A tyrosine on a helix, across from the edge of a β-sheet, is the landmark of this binding site. It belongs to a RusA family crossover junction endodeoxyribonuclease from Bacillales, and its partner here is a 94-residue minibinder.

The target: MTEKKIQQLNHFNFTVYIKAVSSGRPFVNKNGGVFDSKAYQNFKEQIDETIKRDIGYAIDNYRNIVNKANGFKIDIKCGYQIANSEFWGLPKITRPDADNTIKPIFDQILGRLGIEDSQIFNVNFEKVYANENYIEIDVTTYKIAEYHSKKKNKTSRKKQQKNENIERKLTEFRKKRGFI

The starting binder: MSLFERARERGIEGVTRIRISLRKDSALIFLRSMKFPGASEDAFDVDFEELKDYIREEQIKYAKRVDPSGPPPEVEAEVYVEDGELKIEIAIAY

Every structure and binding verdict here comes from computation rather than experiment.

That landmark, Tyr57, starts out against the binder's third helix. The binder's first strand pairs with the target strand running from His11 toward Tyr17, while its second helix covers target Asn61, Asn64, Ile65 and Lys68.

The first design combines E13K and R17Q, for a predicted loss. Originally, the binder's loop residue Glu13 sits near the like-charged target Glu132, and its Arg17 pairs backbone to backbone with target Thr15. Lysine ought to relieve that repulsion, but the mutant cannot be placed reliably on the target, so the cause remains open.

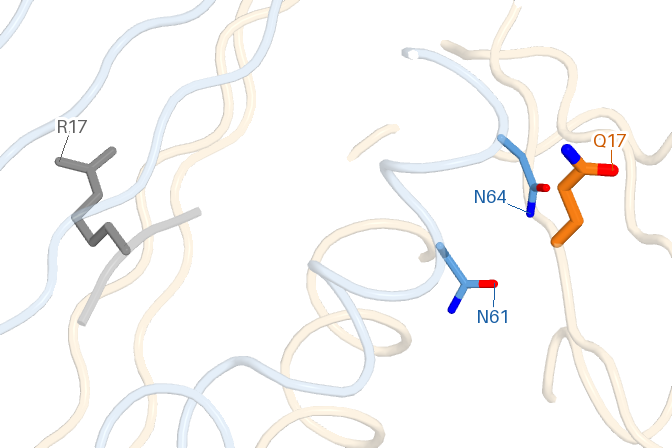
R17Q laid onto the earlier pose, with the old side chain in gray, the new one in orange, and target Asn61 and Asn64 in blue. Here and below, any dashes link polar atoms that lie close in one sampled model; some don't hold up in repeat predictions, and the text doesn't count them.

R17M, made on the starting binder, is expected to enhance affinity and becomes the running best. The backbone hydrogen bond to target Thr15 survives, while binder Arg19 loses a salt bridge to target Glu136. The contacts don't explain the gain, though a large, nonpolar side chain may suit this strand position.

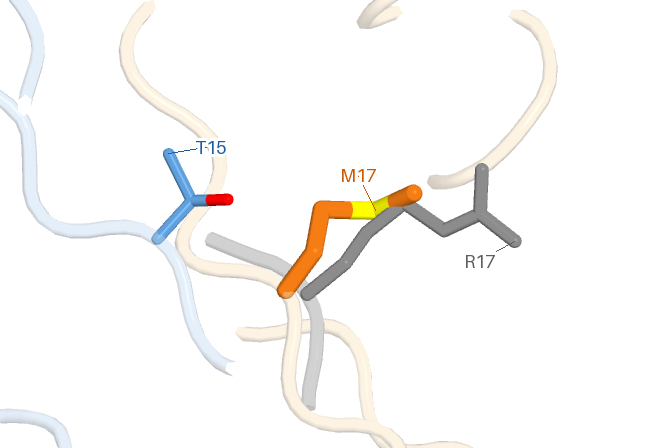
R17M beside target Thr15.

Next, K35G brings a large predicted gain and is carried forward. Neither residue has a lasting contact with the target from this loop. Elsewhere, binder Ile18 reaches target Phe12 and binder Ile29 meets target Asn64 and Ile65, though some contacts with target Arg53 and Asp54 go. Glycine's flexibility may let the neighboring second helix settle more snugly.

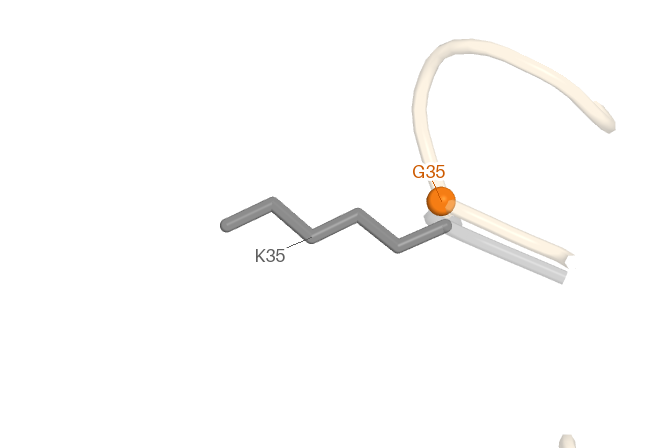
K35G, with no target residue near enough to draw.

M34S is computed to be strongly unfavorable. Met34, in the binder's second helix, lies against target Tyr57 and Asn61 and forms a backbone hydrogen bond to the latter. The serine version has no dependable bound structure, but a side chain so short and polar probably cannot cover the same surface.

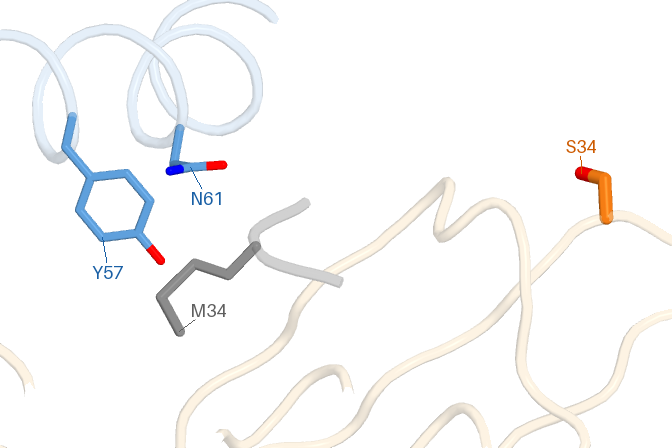
M34S laid onto the earlier pose, with target Tyr57 and Asn61.

Pairing I12Y with F30Y gives a large predicted loss. In the binder's loop, Ile12 only grazes target Tyr17 and Glu132, and its replacement grazes just Tyr17. Binder Phe30 nestles among target Asn61, Tyr62 and Ile65, and as tyrosine it loses Tyr62. The first strand also gives up hydrogen bonds to target Thr15 and Asp54. The added hydroxyl may fit poorly, but either mutation could be responsible.

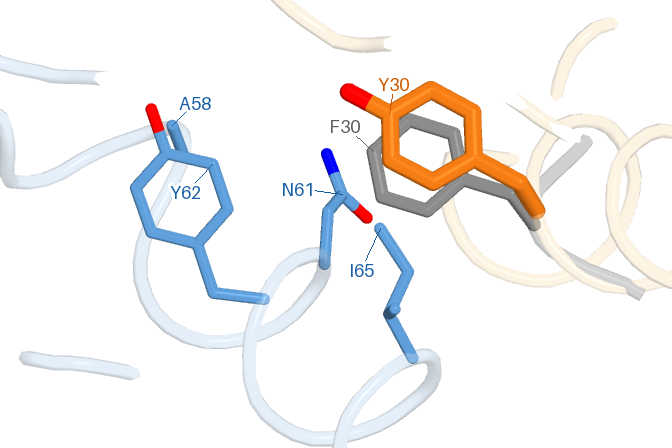
F30Y among target Ala58, Asn61, Tyr62 and Ile65.

Q59K is expected to reduce affinity sharply. From the third helix, binder Gln59 hydrogen-bonds to the backbone of target Asp54 and leans on target Tyr57. Lysine keeps the bond but leaves the ring, and contacts with target Asn10, Phe12 and Asn64 drop away elsewhere. Covering the tyrosine seems to matter more than keeping the bond.

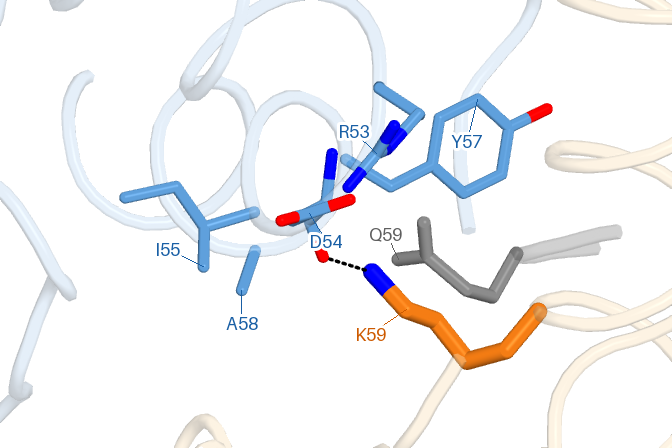
Q59K near target Arg53, Asp54, Ile55, Tyr57 and Ala58.

One position back, E58V produces a large predicted loss. Both glutamate and valine touch target Tyr57, but binder Tyr62 loses its hydrogen bond to target Asp60, and binder Ile29 parts from target Lys68. Valine is β-branched and a poor helix former, so it may disturb the third helix.

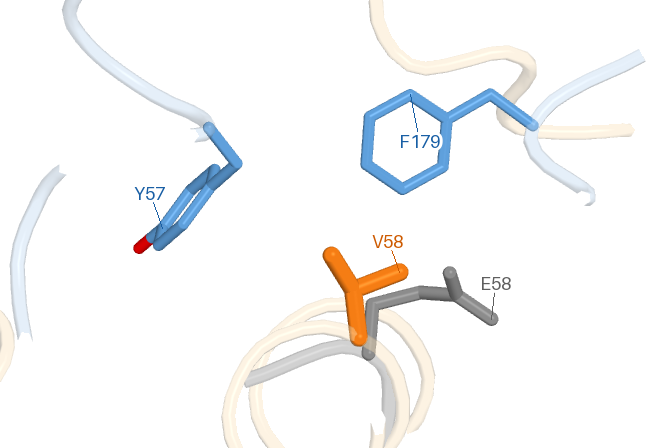
E58V with target Tyr57 and Phe179, the old binder laid onto the new pose.

The design carrying T16R and F30G is computed to be highly unfavorable. Binder Thr16 hydrogen-bonds to target Asp54 and fits against target Ile55, while binder Phe30 supplies the ring beside target Tyr62. No trustworthy pose emerges for the mutant. Arginine might crowd the first spot, and glycine might leave a hollow at the second.

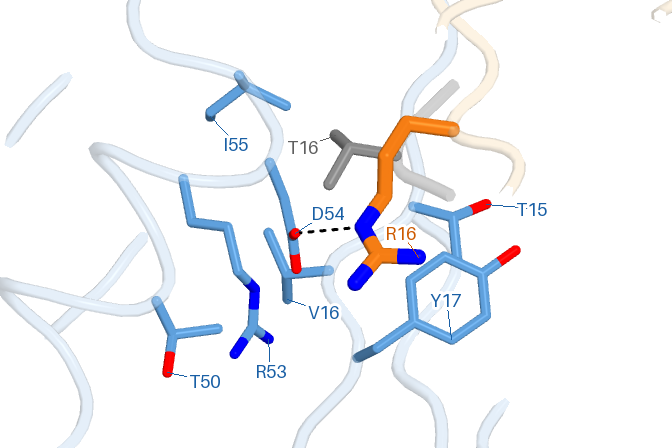
T16R amid target residues including Val16, Asp54 and Ile55.

M17W leaves predicted affinity about level, so methionine stays. Tryptophan keeps the backbone pairing with target Thr15, and binder Arg19 picks up contacts with target Asn13 and Glu136, to no clear benefit. A position that binds through its backbone can apparently accept extra bulk.

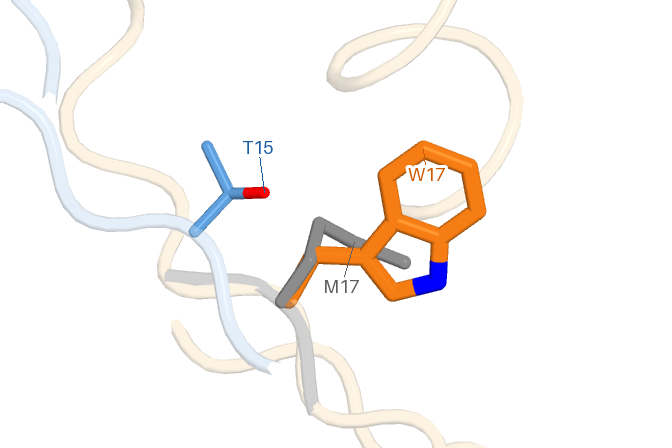
M17W next to target Thr15.

Together, E13A and T16H are expected to reduce affinity greatly. Alanine removes the negative charge near target Glu132 but makes no stable contact itself. Histidine retains the hydrogen bond to target Asp54 while losing touch with target Ile55. Threonine's compact, strand-friendly shape may be what is missed, although the two mutations can't be separated.

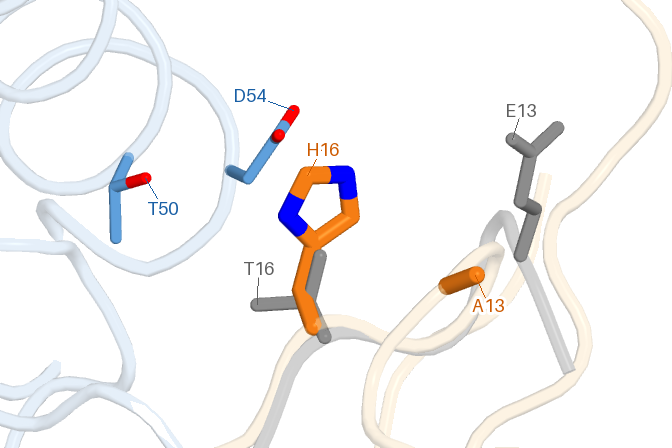
T16H and E13A with target Thr50 and Asp54, the old binder laid onto the new pose.

G14P with Q59M yields a predicted gain, and both join the running best. Proline, like glycine before it, just brushes target Tyr17, but it may stiffen the binder's loop. Methionine gives up the hydrogen bond to target Asp54 and stays against target Tyr57, the reverse of lysine's trade. Binder Phe4 now meets target Tyr17, binder Arg8 forms a salt bridge with target Glu132, and binder Asp67 rests against target Arg53. The credit belongs to the pair.

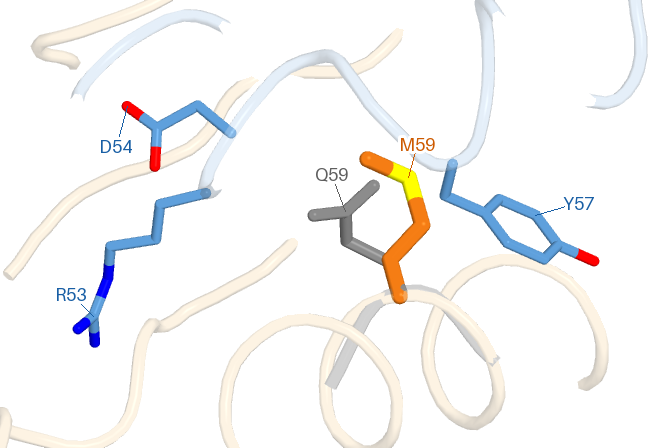
Q59M with target Arg53, Asp54 and Tyr57.

M17Y is computed to be roughly neutral and is not kept. The backbone bond to target Thr15 persists, while binder Ile18 and Leu22 slip away from target Ala58 and Ile65, respectively. Again, an aromatic ring appears tolerable here.

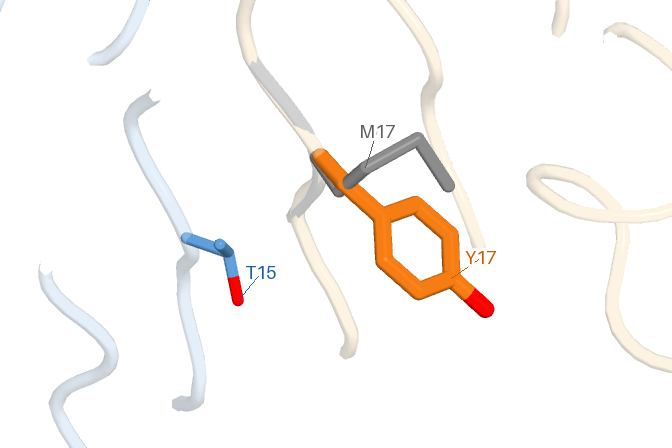
M17Y alongside target Thr15.

With L22V comes a predicted loss. At the end of the binder's first strand, leucine reaches target Asn10 and Ile65, whereas valine merely skims target Asn10 and Tyr62. Binder Ile29 also loses target Asn64 and Lys68. Valine is probably too short to fill this space.

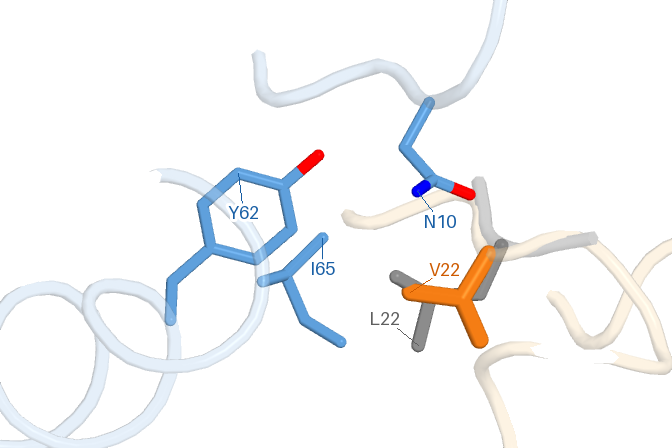
L22V facing target Asn10, Tyr62 and Ile65.

Combining M17R and M34I is computed to be unfavorable. Arginine maintains the strand pairing with target Thr15. Isoleucine still touches target Tyr57 and Asn61 but loses the backbone hydrogen bond to Asn61, which bonds to binder Ser33 instead. Undoing the earlier R17M plausibly contributes, leaving isoleucine's share unknown.

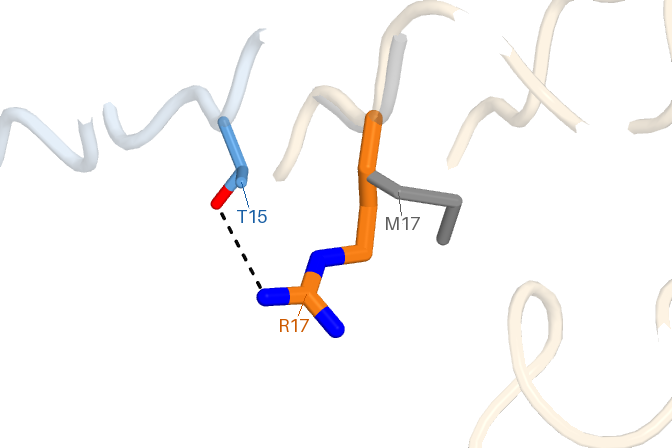
M17R opposite target Thr15.

R56E makes little difference to expected affinity, and the running best stands. Neither side chain engages the target steadily from this spot on the third helix, which may be why the charge reversal is tolerated, even though binder Asp67 loses its salt bridge to target Arg53.

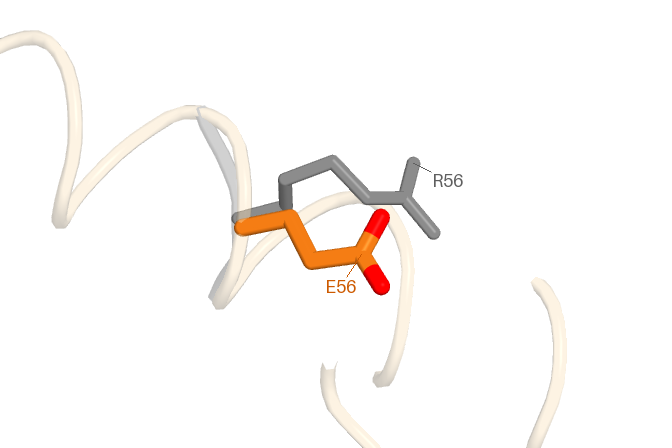
R56E, with no target residue within drawing range.

The best design overall carries G14P, R17M, K35G and Q59M, with a confidently modelled interface and a large predicted gain over the start.

Its sequence: MSLFERARERGIEPVTMIRISLRKDSALIFLRSMGFPGASEDAFDVDFEELKDYIREEMIKYAKRVDPSGPPPEVEAEVYVEDGELKIEIAIAY

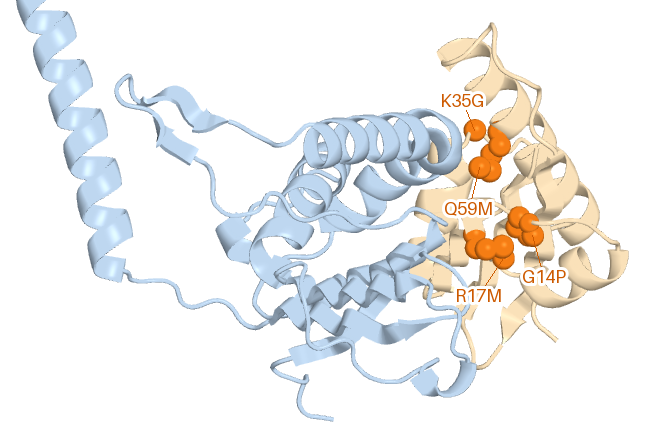
The final complex, with the target in pale blue, the binder in pale orange and the side chains that differ from the start as orange spheres.

For this target, the predictions favor a binder strand whose backbone pairs with target His11, Asn13, Thr15 and Tyr17. Along that binder strand, they favor a compact hydrogen-bonding threonine at 16, hydrophobic isoleucines at 18 and 20, and leucine's reach at 22. Position 17 does about equally well with methionine, tryptophan or tyrosine, and less well with arginine.

Against the target's helical face, the favored binder sets Phe30 beside target Tyr62 and Ile65, and surrounds target Tyr57 with its own Met34, Glu58, Met59 and Tyr62, long or aromatic side chains that can cover the ring. A flexible glycine suits binder position 35. The predictions argue against shortening binder residues 22 or 34, and against valine at 58 or lysine at 59. Replacing binder Thr16 or Phe30 also looks risky, though that evidence comes only from paired mutations.